# Designing a minibinder for a Gordonia TY-Chap protein

The target is the TY-Chap N-terminal domain-containing protein from Gordonia.

Target sequence: MTTEAYDDDFDGYDDQIAESWREFTADLAARLGDLRFGSFEFIDLAHPVGNREQLLIAFRANRAGRVRATVPKRALVGTRQPDWSQTQRTFEALDWRYLSRKDEYIREFGRRQLYQAAVQSITLLRGQWGVTHPSFLTLTDPISTVHPFSLTG

Starting binder sequence: MAEEIREKLRELLAEMERRGKDAASVYEATQEAREAVQDAFDAIVEENPGSLTPEELAELEDALEESRRMIRRMTLKLLKEVPAAEAA

A model of the two together, with the target as the first chain:
Amino acid sequence: MTTEAYDDDFDGYDDQIAESWREFTADLAARLGDLRFGSFEFIDLAHPVGNREQLLIAFRANRAGRVRATVPKRALVGTRQPDWSQTQRTFEALDWRYLSRKDEYIREFGRRQLYQAAVQSITLLRGQWGVTHPSFLTLTDPISTVHPFSLTG
Amino acid sequence: MAEEIREKLRELLAEMERRGKDAASVYEATQEAREAVQDAFDAIVEENPGSLTPEELAELEDALEESRRMIRRMTLKLLKEVPAAEAA
């Protein structure tokens, strides 16, 4: 009812954002389908923000072509600590499990579930990390693979 | 009441617009705005334990979701205005 502060194009941005996420989802799914045993695919924040971990999600293929997605607990810490009870429920609702020894959440996806892996990854990126546009993310090529979760330190 | 969240949203959108001069600044401002609106929601709930009706809680949740949509839209608007985020 009160005076609108935003122009008409503002509403149309939702469709553009949705299309960008569909494209990112399809690109990720294709990369996971091409992922070879022993290689990794990573989703990183494109820009540093404070002390936040830039590596968010890692993917690794096993020899049968199944893909393990991994989110280290340290990647879930932003400028503030998250609500850990809610975080646990979010991952459990997506059928991820917590590995206490490695302090990480994981889920394995079969060869016919790679699009689902991409969709769940976008769900987490948008919901858990609040990423509002895929331009804030990069997909790291396997040739640049250093195991960020197993780096010295 | 949802009005507090909407007032906070207006302040946060203005701050995003003021700060969002490159892609990194847009991202940082976006994350801060999302966190701040969640904090405002949480504060109302914590200050009214057991005194919010289901209808009042639903209204607060709707305001929070509306705020998230508006922040997301402002993000794209700003990304189109900065050099690193321009479409083609």
């Amino acid at each position: 009812m009160t005076t609108e502060a935003y122009d008409d194009d503002f509403d149309g941005y939702d469709d553009q954002i949705a299309e960008s996420w569909r494209e990112f989802t399809a690109d990720l799914a294709a990369r996971l389908g091409d992922l070879r045993f022993g290689s990794f695919e990573f989703i990183d924040l494109a820009h540093p923000v404070g002390n936040r971990e830039q590596l968010l999600i890692a993917f690794r293929a096993n020899r049968a072509g199944r893909v393990r997605a991994t989110v280290p607990k340290r990647a879930l810490v932003g400028t503030r600590q998250p609500d850990w009870s809610q975080t646990q429920r979010t991952f459990e609702a997506l059928d991820w499990r917590y590995l206490s020894r490695k302090d990480e959440y994981i889920r394995e996806f079969g060869r016919r579930q790679l699009y689902q892996a991409a969709v769940q990854s976008i769900t987490l990126l948008r919901g858990q990390w609040g990423v509002t546009h895929p331009s804030f993310l990069t997909l790291t090529d396997p040739i640049s693979t250093v195991h960020p979760f197993s780096l010295t330190g | 009441m949802a009005e507090e969240i909407r007032e906070k949203l207006r302040e946060l959108l203005a701050e995003m617009e003021r700060r969002g001069k490159d892609a990194a600044s847009v991202y940082e401002a976006t994350q801060e705005a999302r966190e701040a609106v969640q904090d405002a929601f949480d504060a109302i709930v914590e200050e009214n334990p057991g005194s919010l009706t289901p209808e009042e809680l639903a209204e607060l949740e709707d305001a929070l979701e509306e705020s998230r949509r508006m922040i997301r839209r402002m993000t794209l608007k700003l990304l189109k205005e900065v050099p690193a985020a321009e479409a083609a």

None of these binders has been made or tested, so every structure and binding effect described here is a prediction.

1. Problem: What does Glu28→Lys + Asp39→Leu, in helix 2 of the starting binder, do to the complex? Solution: The predicted effect is strongly negative, and the starting design remains the running best. Originally, binder Glu28 rests against target Val49, and binder Asp39 forms a salt bridge with target Arg80. The candidate cannot be placed reliably on the target. Leucine cannot pair with arginine's charge, which may matter, but the effects of the two mutations cannot be separated.

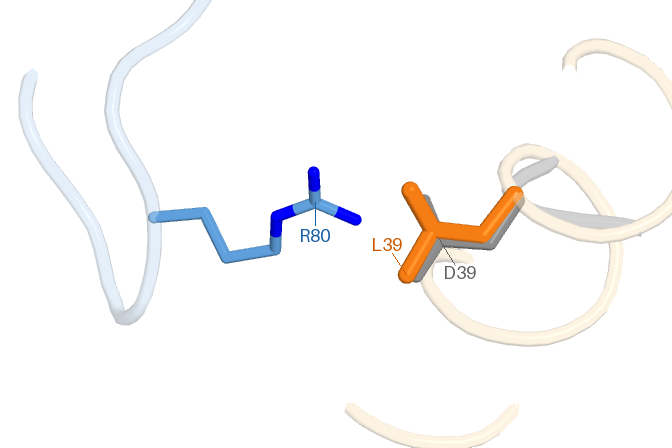
Binder Asp39→Leu is shown with target Arg80, with the old side chain in gray, the new one in orange and the target in blue. Each close-up shows one of several predicted models, with close polar atoms joined by dashes; the text counts only contacts that most of the models share.

2. Problem: How does the binder fare with Glu35→Asp in helix 2? Solution: The mutation is predicted to stabilize the complex and enters the running best. The glutamate hydrogen-bonds to target Thr79, whereas the aspartate lies against target Arg80. Being one methylene group shorter, aspartate may hold the same negative charge in a better place beside the arginine.

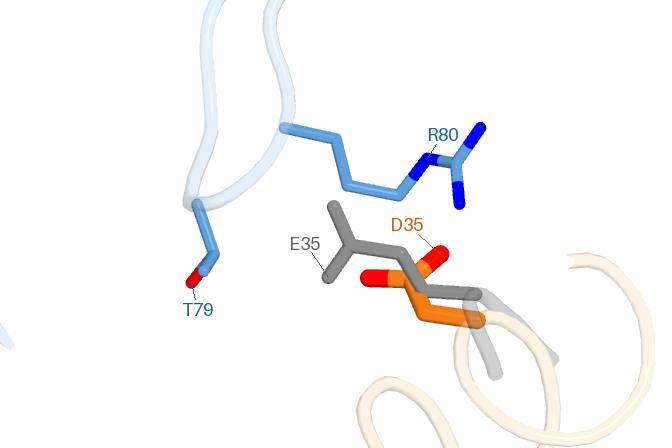
Binder Glu35→Asp is shown with target Thr79 and Arg80.

3. Problem: What follows from Ala24→Lys, early in binder helix 2? Solution: The predicted effect is positive, and Lys24 is carried forward. Lysine keeps alanine's contact with target His47 and adds a hydrogen bond to the backbone of target Pro48. Binder Tyr27 also comes into contact with that histidine. A long side chain with a polar tip seems to reach this target loop better than a methyl group can.

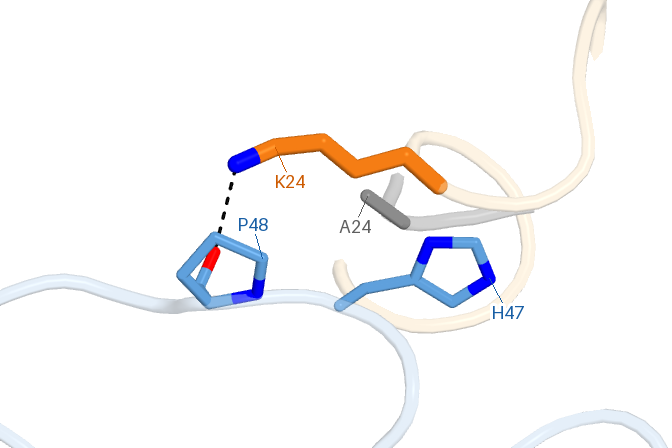
Binder Ala24→Lys appears beside target His47 and Pro48.

4. Problem: How does the complex respond to Lys77→Glu in binder helix 3? Solution: It is predicted to be greatly destabilized, so the running best keeps Lys77. The lysine lies against the aromatic target residues Phe10 and Tyr13, while the candidate has no dependable binding arrangement. This target helix is rich in aspartates, which could repel an incoming glutamate.

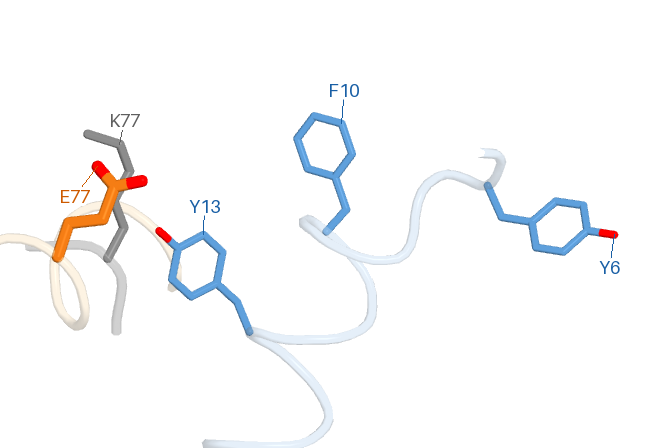
Binder Lys77→Glu is shown with target Tyr6, Phe10 and Tyr13.

5. Problem: What does Lys77→Gly do at the same binder position? Solution: The predicted effect is again strongly negative, and the mutation is dropped. The binder's placement becomes uncertain even though glycine adds no negative charge, so repulsion by a new acid cannot explain both results. Both mutations remove lysine's positive charge and its long chain against target Phe10 and Tyr13, and this is the likelier shared cause. Glycine may also loosen the helix.

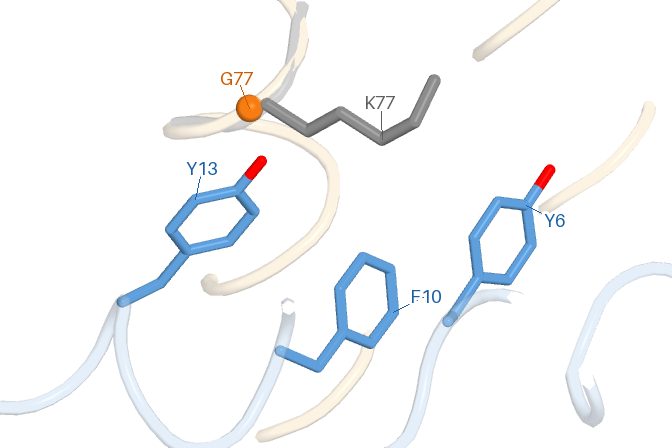
Binder Lys77→Gly is shown with target Tyr6, Phe10 and Tyr13.

6. Problem: What is the effect of Asp35→Thr in binder helix 2? Solution: The mutation is predicted to destabilize the complex severely, and Asp35 stays. In the running best, the aspartate both touches target Arg80 and hydrogen-bonds to target Thr79. No reliable arrangement emerges with threonine. Since glutamate and aspartate both support a defined interface, the negative charge probably matters, although threonine's branched shape also suits helices less well.

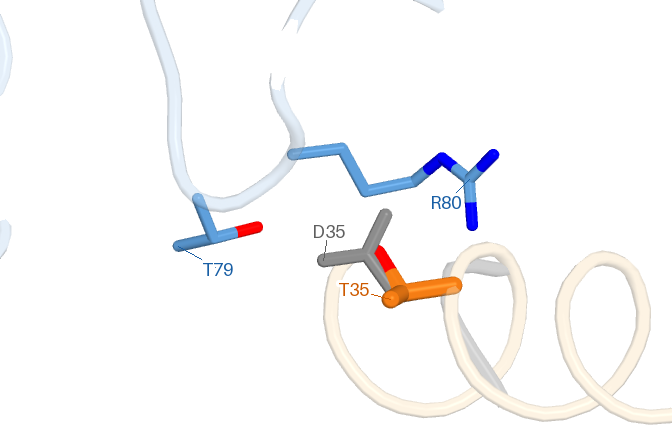
Binder Asp35→Thr appears with target Thr79 and Arg80.

7. Problem: What happens with Ala23→Lys, near the start of binder helix 2? Solution: The predicted effect is positive, making this candidate the running best. Alanine only grazes target His47 and Phe136. Lysine settles against both and against target Ser135, forming a hydrogen bond with the serine's backbone. This fuller contact appears to outweigh the loss of the hydrogen bond between binder Lys24 and target Pro48.

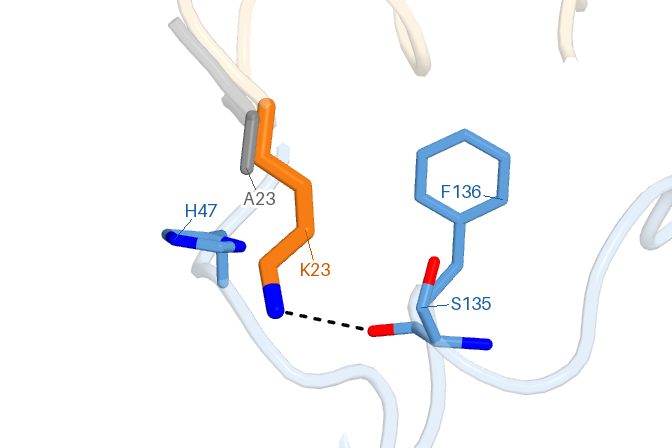
Binder Ala23→Lys is shown with target His47, Ser135 and Phe136.

8. Problem: How does Leu9→Phe + Asp39→Asn, in binder helices 1 and 2, affect the complex? Solution: The pair is predicted to destabilize it and is not kept. Neither residue at binder position 9 touches the target consistently. At position 39, the salt bridge to target Arg80 becomes a hydrogen bond, and elsewhere binder Tyr27 gains a hydrogen bond to target Arg52. Losing the charge pair is a plausible cause and would fit candidate 1, but Asp39 is never mutated alone.

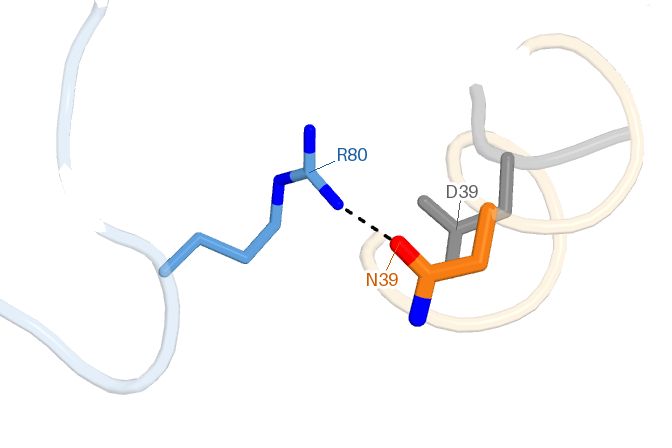
Binder Asp39→Asn appears beside target Arg80.

9. Problem: What comes of Lys23→Gln + Thr75→Ala, in binder helices 2 and 3? Solution: A large negative effect is predicted, leaving the running best unchanged. Before the mutations, binder Lys23 meets target His47, Ser135 and Phe136, and binder Thr75 sits against target Thr132 and Phe136. The candidate's position is too uncertain for new contacts to be read. Both mutations shorten side chains around target Phe136, and either or both could be responsible.

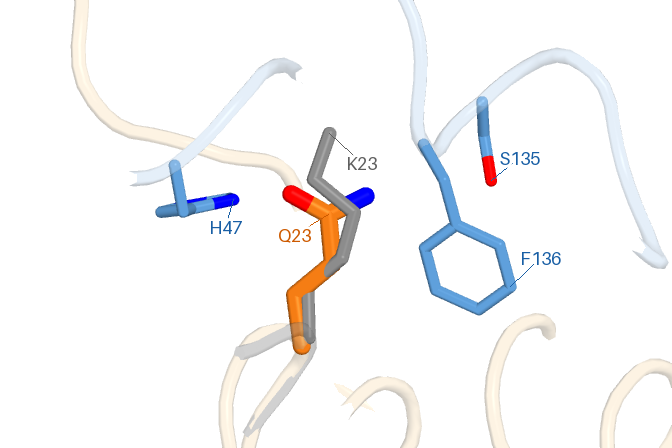
Binder Lys23→Gln is shown with target His47, Ser135 and Phe136.

10. Problem: How does the binder fare with Leu13→Phe + Tyr27→Gln, in helices 1 and 2? Solution: The predicted effect is negative, and neither mutation is retained. Binder Phe13 reaches target Ala5 and Tyr6, where the leucine has no consistent contact in the running best. Binder Tyr27 covers target Leu45, Val49 and Phe136. Of these, glutamine keeps only Phe136, and it turns to target His47, touching it and hydrogen-bonding to its backbone. Binder Gln31 switches its hydrogen bond from the backbone of target Trp129 to target Arg52, and binder Thr75 leaves target Thr132. Taking a ring off a hydrophobic patch may cost more than the new contacts return, though Phe13 could also contribute.

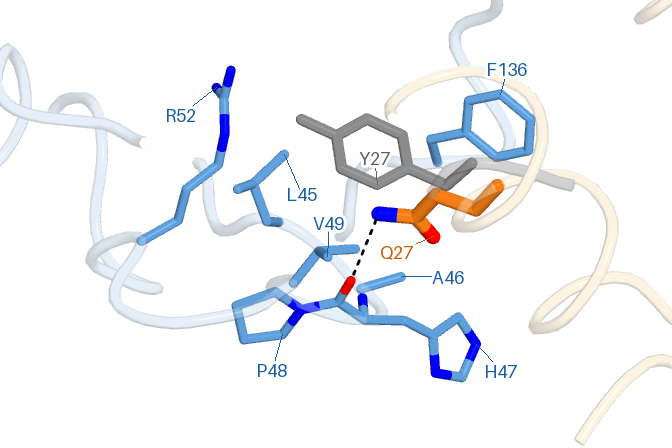
Binder Tyr27→Gln is shown with target residues including Leu45, His47, Val49 and Phe136.

11. Problem: What does Tyr27→His do on its own in binder helix 2? Solution: It is predicted to destabilize the complex, so Tyr27 remains. Histidine gives up target Leu45 and Val49, contacts target His47, Ser135 and Phe136, and hydrogen-bonds to the serine. The binder shifts: its Lys23 and Val26 lose target Phe136, and Lys23 loses its bond to the target Ser135 backbone. In exchange, binder Thr30 meets target Phe136, and binder Gln31 bonds to the backbone of target His47 and Val49. Like glutamine, histidine seems too small and polar to cover the hydrophobic patch.

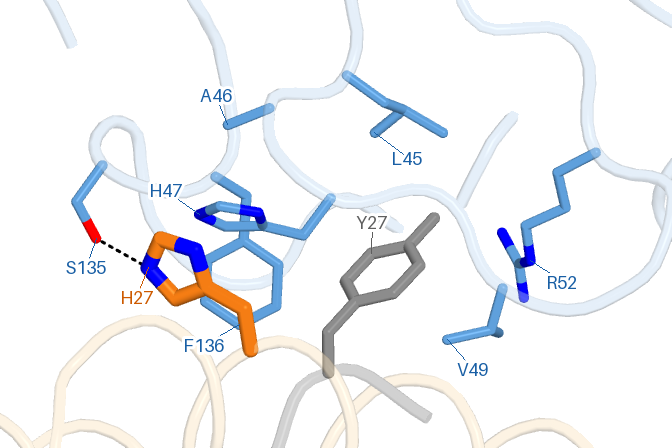
Binder Tyr27→His is shown with target residues including Leu45, His47, Val49, Ser135 and Phe136.

12. Problem: What is the effect of Thr75→Val + Lys80→Leu in binder helix 3? Solution: The predicted effect is sharply negative, and the candidate is set aside. Valine keeps threonine's contact with target Phe136 but loses target Thr132. Binder Lys80 lies along target Tyr13 and hydrogen-bonds to target Gln16, whereas leucine only brushes the tyrosine. Binder Arg34 and Arg72 also lose target Gly130 and Ile17, respectively. Each mutation removes a polar group that may help seat the helix, but their separate shares are unknown.

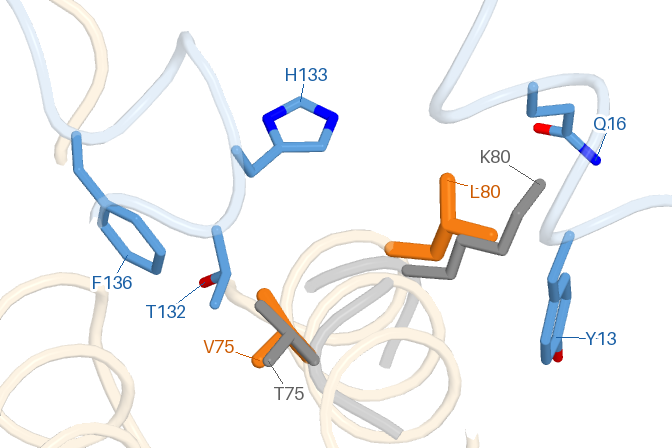
Binder Thr75→Val + Lys80→Leu is shown with target Tyr13, Gln16, Thr132, His133 and Phe136.

13. Problem: How does the complex respond to binder Thr75→Glu alone? Solution: Strong destabilization is predicted, and the running best keeps Thr75. Threonine fits against target Thr132 and Phe136, but with glutamate the binder has no trustworthy placement. A longer, charged side chain is probably hard to bury here. The alanine and valine candidates also fit a need for threonine's compact shape and hydroxyl, although each carries a second mutation.

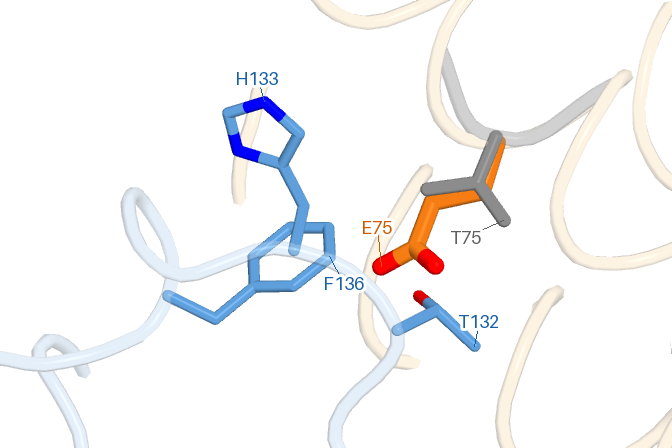
Binder Thr75→Glu appears with target Thr132, His133 and Phe136.

14. Problem: What follows from Val26→Ile + Arg73→Asn, in binder helices 2 and 3? Solution: Together they are predicted to stabilize the complex, and both join the running best. Isoleucine, like valine, touches target Phe136. Asparagine keeps arginine's contacts with target Phe10 and Tyr13 but gives up the salt bridges to target Asp11 and Asp14. Binder Arg69 now pairs with target Asp14, and binder Glu17 hydrogen-bonds to target Tyr6, although binder Glu66 comes near the like charge of target Asp7. Isoleucine may fill its space better, or the smaller asparagine may let its neighbors engage. Neither mutation can be credited alone.

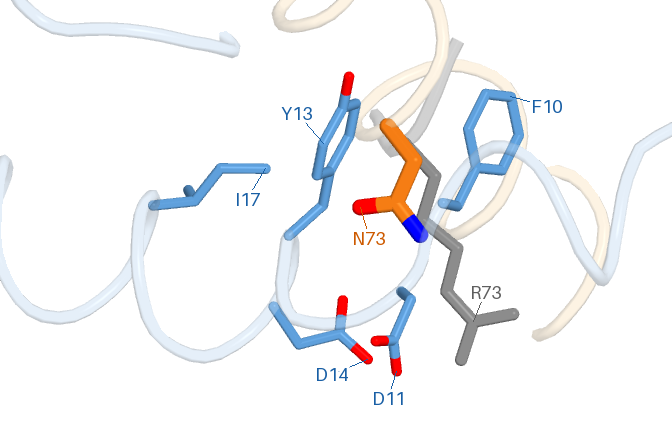
Binder Arg73→Asn is shown with target Phe10, Asp11, Tyr13, Asp14 and Ile17.

15. Problem: What happens with Lys24→Arg in binder helix 2? Solution: The predicted effect is roughly neutral, and Lys24 stays. Both side chains rest against target His47, and arginine restores the hydrogen bond to the backbone of target Pro48. The contacts do not explain why this added bond brings no clear gain.

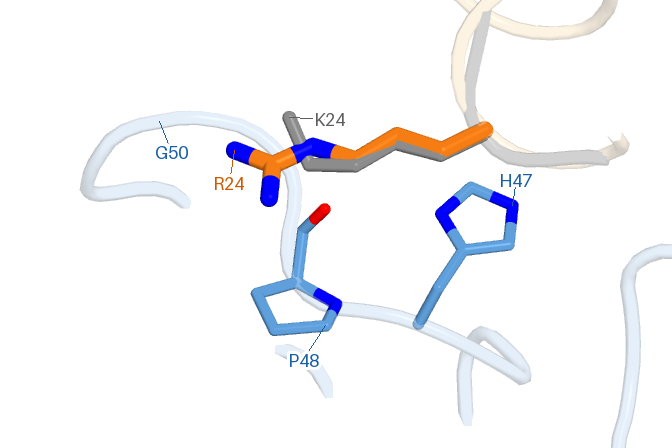
Binder Lys24→Arg appears with target His47, Pro48 and Gly50.

The best design overall is candidate 14, which carries Ala23→Lys + Ala24→Lys + Val26→Ile + Glu35→Asp + Arg73→Asn. Their combined predicted effect relative to the start is strongly positive, and the interface is modelled with confidence.

Final binder sequence: MAEEIREKLRELLAEMERRGKDKKSIYEATQEARDAVQDAFDAIVEENPGSLTPEELAELEDALEESRRMIRNMTLKLLKEVPAAEAA

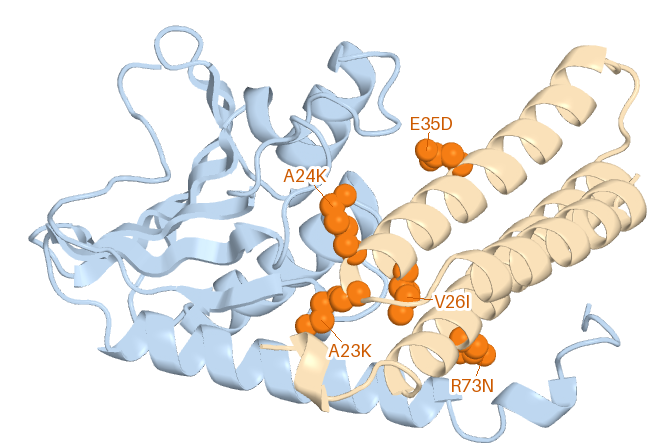
The whole final complex is shown with the target in pale blue, the binder in pale orange and the side chains that differ from the start as orange spheres.

On binder helix 2, the predictions favor a large aromatic residue, Tyr27, over target Leu45, Val49 and Phe136, with hydrophobic Ile26 beside it. They favor long, basic side chains at binder positions 23 and 24, around target His47. Facing target Arg80, they favor acids: aspartate at binder position 35 and probably also at 39.

On binder helix 3, they favor compact Thr75 against target Thr132 and Phe136, with a hydrogen bond to the former. They also favor binder Lys77, which lies against target Phe10 and Tyr13 and forms a salt bridge with target Asp9 in the final model. Evidence from paired mutations supports keeping binder Lys80 near target Tyr13 and Gln16, and suggests that binder position 73 needs no charge.

The changes to avoid, according to the predictions, are replacing binder Tyr27 with a smaller polar residue, neutralizing the acids that face target Arg80, putting glutamate at binder position 75, and exchanging binder Lys77 for glutamate or glycine. An added hydrogen bond does not by itself ensure better predicted binding, especially when existing packing is lost along the way.